Changes to a nanobody against a DUF1877 family protein

The target was a DUF1877 family protein from Thermomonosporaceae.

Target sequence: MGVIFEYFRAADRDTARARLLSTPYGTPEPAVDAVDTKGYDPFVVMGRLMALVLNRPWSPDLVSEEIIWPEEPYPENEEDLPEDSPWNSGVVLVELPASFRDAFADVDDYALPWIADQWHRIEELDGGVDAGLALDFIEEFVAFTRRAEQAGDRLYCLMVA

Starting nanobody, numbered sequentially along the chain: DVQLVESGGGVVQPGGSLRLSCVASGYTVRRMNMGWYRQAPGKEREKVAHIRFEGGTNYADSAKGRFTISRDESKNTVYLQMNSLRPEDTAAYYCRAKILLLKDVYWGQGTLVTVSS

A model of the two together, with the target as the first chain:
């Protein structure tokens, strides 16, 4: 999937949305603290990681995020979506639940090598990430979530197609 | 890639009910616009019901009041409950999905519904 998923922290939704003030043109303001990924969606790829961190089976609804931009309603018929609609911008911003941040922030560091060994084998990664690269990413992401927890920040994901 | 697998079709008498299922894999149904279409022999494929990623639903006039689209995110499944079936509902029923942000459209292989008069 050719989507960039940028995970960043912010104090609240209004701060997170402020990155998109110029968004009709698709150029969000830079985040202060972010982890950029190519193809690590919050639902399946990161959701499977969260399930491993929590030591429970993954389910398609494990991550219950909220779309916070675009703010306007999606049209009743998708065929009627105007080309200049923010829904056609190629950008969506979601707020991740506090439970997502907390799962990663609270993980035992001694578990991370085993988690990386399991996670790098998921079908969605298609053998493109070895266990060492997986561990490096997981350590970076965990550190990021701990910075967010310490600051009282929520996590957001900017999705750019 | 997203895959869609329909099931629940069959033969039923007029007035009967069927529940169709569409199981998605590869992405969450919560971020898809999904729907059911049908195609009777010799006719063009037509929309029956849609469910948008945020949960809003839309129905063709022929389905209103008789059919209900719903979704179970924990099973990554979309359903079509069909009640008060009529012979003119006889068709192959197809699941369709479109991922939010992406332009790709995915179709299932279809499931046959026959309402014998």
């Amino acid at each position: 999937m050719g989507v960039i998923f940028e995970y960043f922290r912010a104090a609240d939704r209004d701060t997170a949305r402020a990155r998109l003030l110029s968004t009709p043109y698709g150029t969000p303001e830079p985040a202060v603290d972010a982890v950029d990924t190519k193809g690590y969606d919050p639902f399946v790829v990161m959701g499977r990681l969260m399930a491993l961190v929590l030591n429970r089976p993954w389910s398609p609804d494990l991550v219950s995020e909220e779309i916070i931009w675009p703010e306007e309603p999606y049209p009743e018929n998708e065929e009627d979506l105007p080309e200049d609609s923010p829904w056609n911008s190629g950008v969506v911003l979601v707020e991740l639940p506090a439970s997502f941040r907390d799962a990663f922030a609270d993980v035992d560091d001694y578990a991370l090598p085993w988690i990386a060994d399991q996670w790098h084998r998921i079908e969605e990664l298609d053998g493109g990430v070895d266990a060492g690269l997986a561990l490096d990413f997981i350590e970076e992401f965990v550190a990021f979530t701990r910075r967010a927890e310490q600051a009282g920040d929520r996590l957001y994901c900017l999705m750019v197609a | 890639d997203v895959q869609l697998v329909e099931s629940g079709g069959g033969v039923v008498q007029p007035g009967g009910s069927l529940r169709l299922s569409c199981v998605a894999s590869g992405y969450t149904v919560r971020r898809m616009n999904m729907g059911w279409y049908r195609q009777a022999p010799g006719k063009e494929r037509e929309k029956v019901a849609h469910i948008r990623f945020e949960g809003g639903t839309n129905y063709a006039d022929s389905a209103k009041g008789r059919f209900t689209i719903s979704r179970d995110e924990s099973k990554n499944t979309v359903y079509l409950q069909m009640n008060s079936l009529r012979p003119e509902d006889t068709a192959a029923y197809y699941c369709r999905a479109k991922i939010l942000l992406l332009k790709d459209v995915y179709w299932g292989q279809g499931t046959l519904v026959t309402v014998s008069s």

All structures and binding effects described here were computed, not measured.

The first step was F53Y in the binder's CDR2, where the phenylalanine packed against target I67, Y74 and W87. The variant was predicted to bind far more loosely than the starting design, which remained the reference. No reliable pose emerged, so the new contacts were unknown. The added hydroxyl may have found no room among these largely nonpolar neighbours.

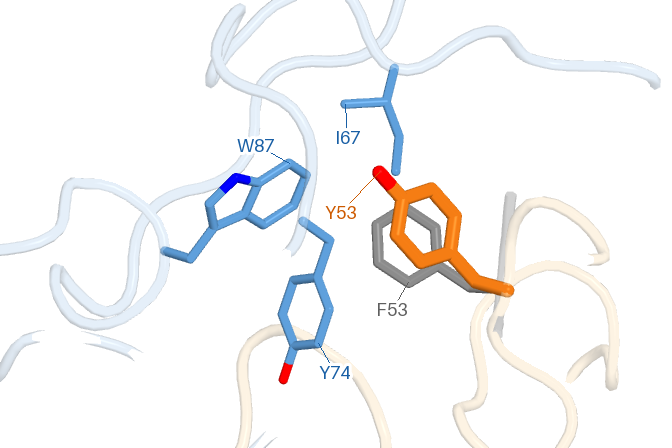
F53Y beside target I67, Y74 and W87, with the old side chain in gray, the new one in orange and target residues in blue. The close-ups each come from a single predicted structure, whose polar contacts are dashed; the text goes by what most predictions agree on, which may be fewer bonds.

Next came L102I in CDR3, where the leucine only grazed target M1, V3 and A161. The binder's predicted hold stayed about the same, and the change was not kept. Isoleucine settled against target M1 and V3, but this nonpolar contact apparently added little.

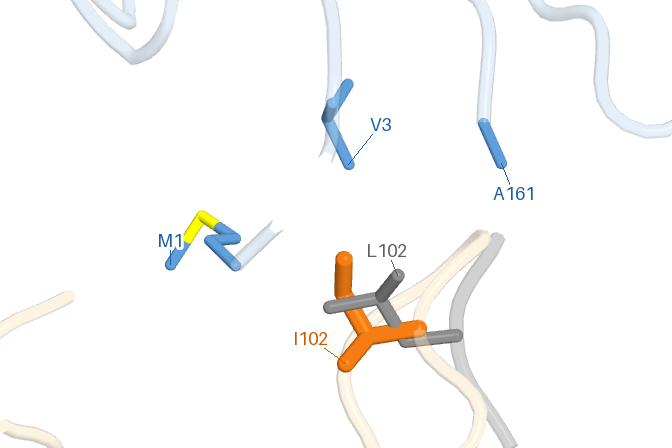
L102I with target M1, V3 and A161.

L100I changed a CDR3 leucine that rested on target W87. It was expected to leave affinity essentially intact and was set aside. Isoleucine only brushed target I67 and W87. Binder L101 gained packing on target V3 while binder N33 lost its hydrogen bond to target E78, so gains and losses may have cancelled.

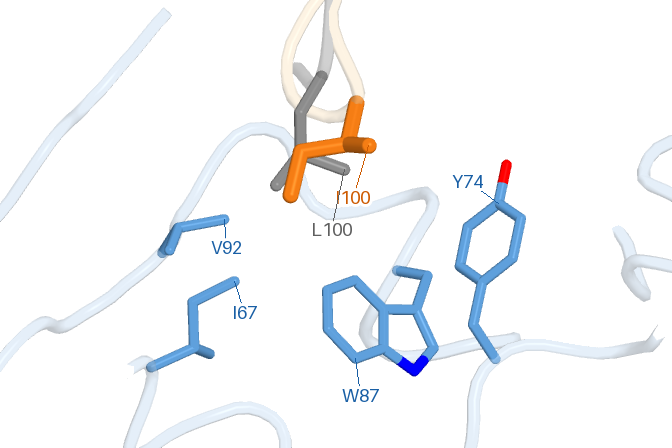
L100I with target I67, Y74, W87 and V92.

R52S+L102S altered two loops. In CDR2, R52 had packed on target Y74, P75 and E76 and hydrogen-bonded to the E76 backbone, while L102 had skimmed target M1, V3 and A161. Together the changes appeared to favor binding in the prediction, and the pair became the reference. S52 retained packing on target Y74, and S102 lay against target M1 and hydrogen-bonded to its backbone. Binder K47 gained a salt bridge to target E79, and binder E54 packed on target Y74 and bonded to its backbone. Smaller side chains may have let the binder seat better, though neither change could be credited alone.

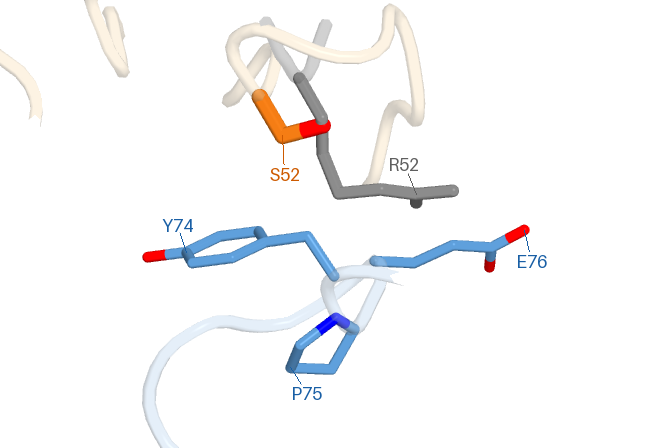
R52S with target Y74, P75 and E76.

L100I was then tried on this reference, in which the leucine packed on target W87 and V92. With it installed, the binder was modelled as inferior, and leucine stayed. Isoleucine made only glancing contact with target I67, W87 and V92, and binder S102 lost its hydrogen bond to target M1. Branching near the backbone seemed to fit less well, at a cost that depended on the rest of the binder.

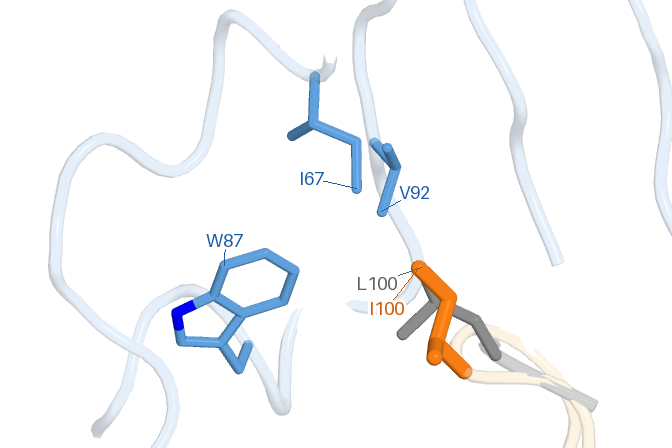
L100I with target I67, W87 and V92.

G26L added a side chain in CDR1, where glycine had scarcely reached target V44. Predicted binding was far looser, and the change was dropped. Leucine packed on target E123 and E124, and the bond from binder S102 to the target M1 backbone disappeared. These contacts did not readily explain so large a loss.

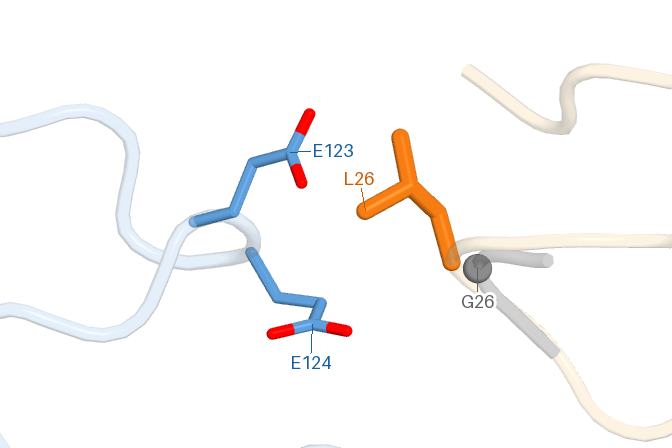
G26L with target E123 and E124.

In S52D+L101H, the serine being replaced touched target Y74, and the CDR3 leucine packed on target V3, G90, V91, V92 and M159. The modelled hold loosened greatly, so the reference stood. D52 had no stable contact. H101 packed on target G90, V91, V92 and A161, with a backbone-to-backbone hydrogen bond to G90. The pose shifted, moving binder Y27 from target M1, D41 and F43 to V3 and F5. An aspartate near target E76 or a polar ring in a hydrophobic patch could each have been responsible.

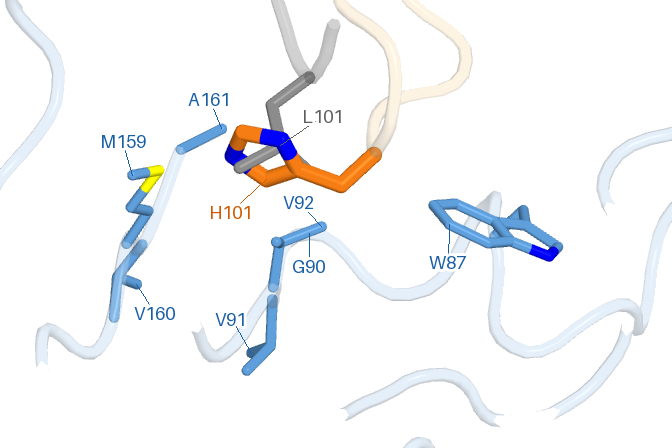
L101H with target W87, G90, V91, V92, M159, V160 and A161.

L100M returned to the leucine lying on target W87 and V92. It was expected to lower affinity and was not adopted. Methionine packed on target I67 and V92 but no longer on W87. As with isoleucine, hydrophobic character alone seemed no substitute for leucine's fit against the tryptophan.

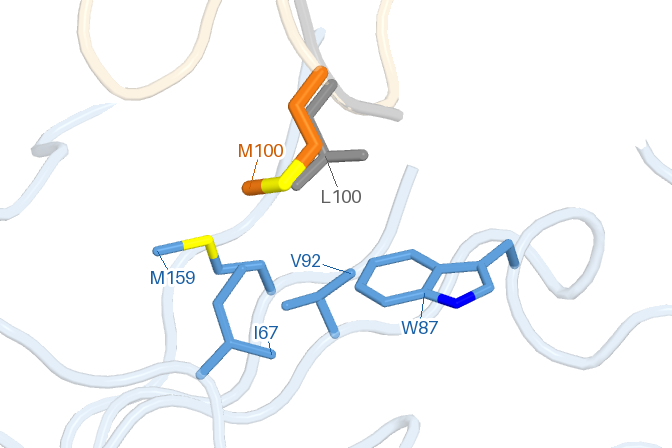
L100M with target I67, W87, V92 and M159.

G26S+L101H replaced the glycine near target V44 and the leucine covering target V3, G90, V91, V92 and M159. The pair appeared to strongly disfavor binding in the prediction and was discarded. It gave no dependable pose. Histidine at binder position 101 had now featured in two large losses, which made it suspect, but it was never tested alone.

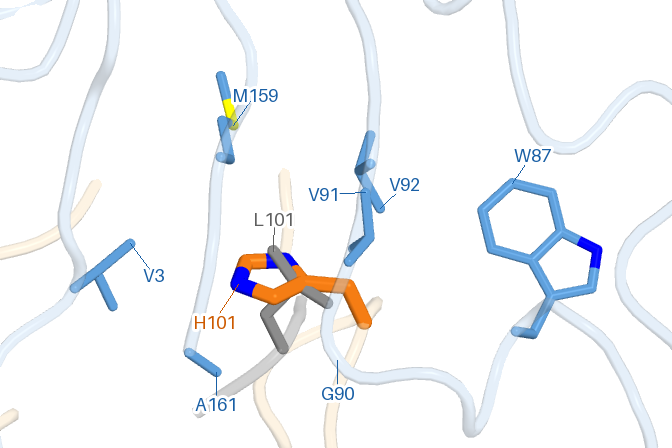
L101H with target V3, W87, G90, V91, V92, M159 and A161.

S52T enlarged the CDR2 serine that packed on target Y74. With threonine installed, the binder was predicted to be superior, and it became the reference. T52 packed on both Y74 and E76 of the target. The extra methyl group probably filled a little space against this loop without adding charge.

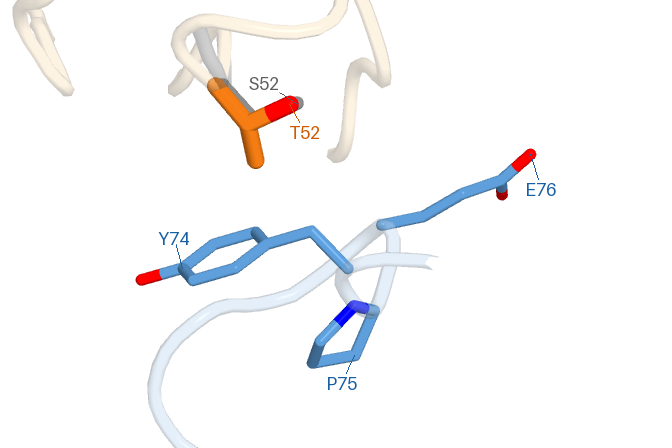
S52T with target Y74, P75 and E76.

E54D+S102N changed a residue in CDR2 and another in CDR3. Binder E54 had packed on target Y74 and hydrogen-bonded to its backbone, and binder S102 had done the same with target M1. The variant was computed to bind more loosely and was not carried forward. D54 just reached target Y74, and N102 grazed target M1, V3 and A161. Binder T52 also came away from target E76, and binder L101 from target G90. Losing the backbone bonds plausibly mattered, but the effects of the two changes could not be separated.

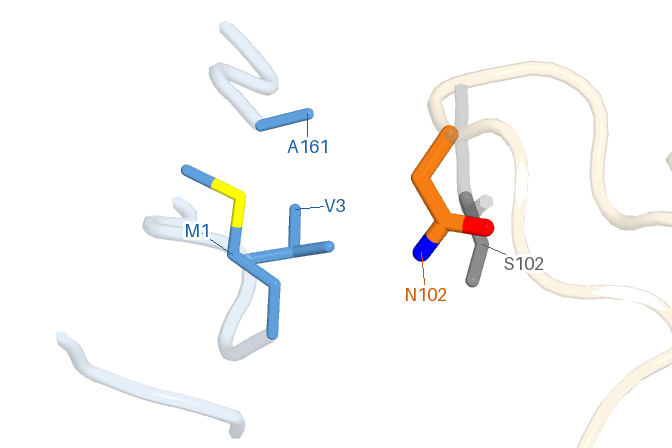
S102N with target M1, V3 and A161.

D104G removed a CDR3 side chain that had only faint contact with target M1. The predicted hold loosened, and aspartate was retained. Glycine made no lasting contact, and the losses appeared in CDR2: T52 left target E76, while E54 and N58 lost their bonds to the backbones of target Y74 and E76. A more flexible CDR3 may have altered how the whole binder sat.

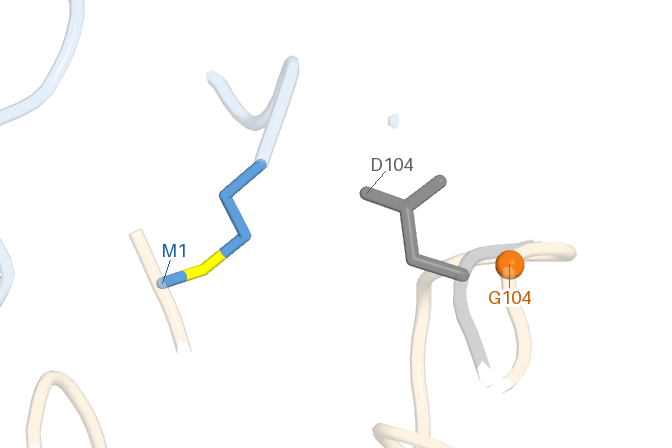
D104G with target M1.

G26Y placed an aromatic ring where glycine had lightly touched target V44 and E124. It was expected to leave affinity about the same and was not kept. Tyrosine packed on target E123 and E124, and binder D1 gained a hydrogen bond to the target M1 backbone. Binder T52 and N58 lost contacts with target E76, as did binder S102 with target M1. Leucine had reached the same glutamates with a far worse prediction, so bulk alone could not explain the results here.

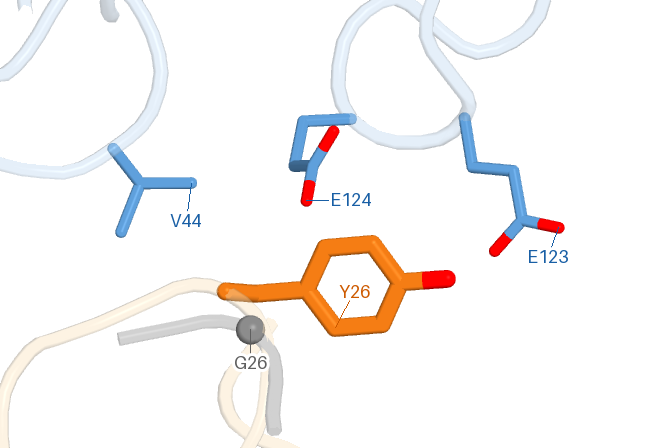
G26Y with target V44, E123 and E124.

L101V shortened the CDR3 side chain resting on target V3, G90, V91, V92 and M159. Taken on its own, it appeared to favor binding in the model, and it became the reference. Valine kept all those partners. Binder K103 gained hydrogen bonds to target N88 and the W87 backbone, and binder R31 to the target E65 backbone, although binder N33, T52 and E54 lost contacts around target Y74 and E76. The compact side chain may have let CDR3 settle closer while still covering the hydrophobic patch.

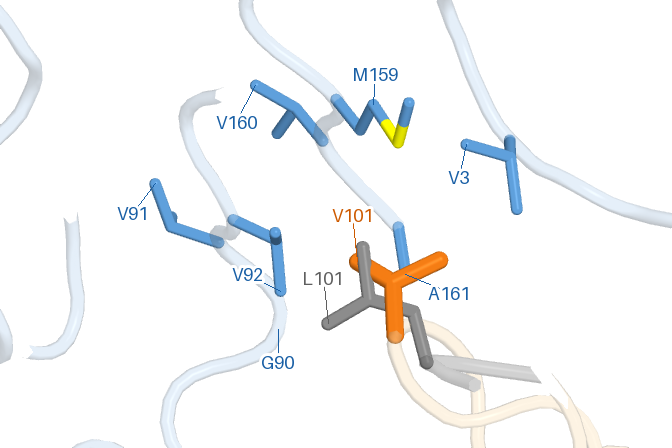
L101V with target V3, G90, V91, V92, M159, V160 and A161.

F53M replaced the CDR2 ring packed against target I67, Y74 and W87. With methionine installed, the binder was predicted to be far inferior, and phenylalanine stayed. Methionine reached the same residues, and binder N33 and L100 gained packing on target Y74. However, binder R96 lost its salt bridge to target E78, and binder N58 and I99 came off target N77 and M1. Together with the tyrosine result, this suggested that the site needed a flat, wholly nonpolar ring.

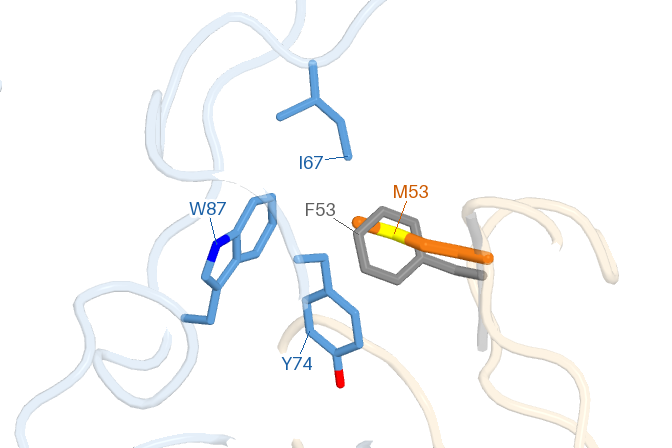
F53M with target I67, Y74 and W87.

The best design overall was R52T+L101V+L102S relative to the start. It was predicted to bind far better than the starting nanobody, with a confidently modelled interface.

Final sequence: DVQLVESGGGVVQPGGSLRLSCVASGYTVRRMNMGWYRQAPGKEREKVAHITFEGGTNYADSAKGRFTISRDESKNTVYLQMNSLRPEDTAAYYCRAKILVSKDVYWGQGTLVTVSS

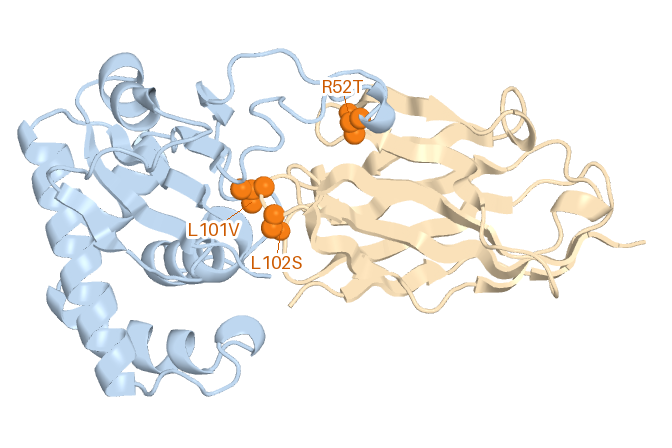
The final complex, with the target in pale blue, the binder in pale orange and side chains that differ from the start as orange spheres.

For this target, the predictions favored closely fitted hydrophobic side chains on the binder: phenylalanine at 53 against target I67, Y74 and W87, leucine at 100 on target W87, and valine at 101 over target V3, G90, V91, V92 and M159. They also favored a small, uncharged threonine at 52 beside target Y74 and the retention of aspartate at 104. Serine at 102 and glutamate at 54 were supported only by paired changes.

Around this core, the final model used basic binder residues to meet target glutamates, with R30 and R31 on E65, R96 and K98 on E78, and K47 on E79. Binder Y27 and T28 packed on target F43. None of these positions was varied, so their individual worth was unknown.

The predictions argued against tyrosine or methionine at binder position 53, isoleucine or methionine at 100, leucine at 26 and glycine at 104. Histidine at 101 and aspartate at 52 were also best avoided, though each was seen only alongside another change.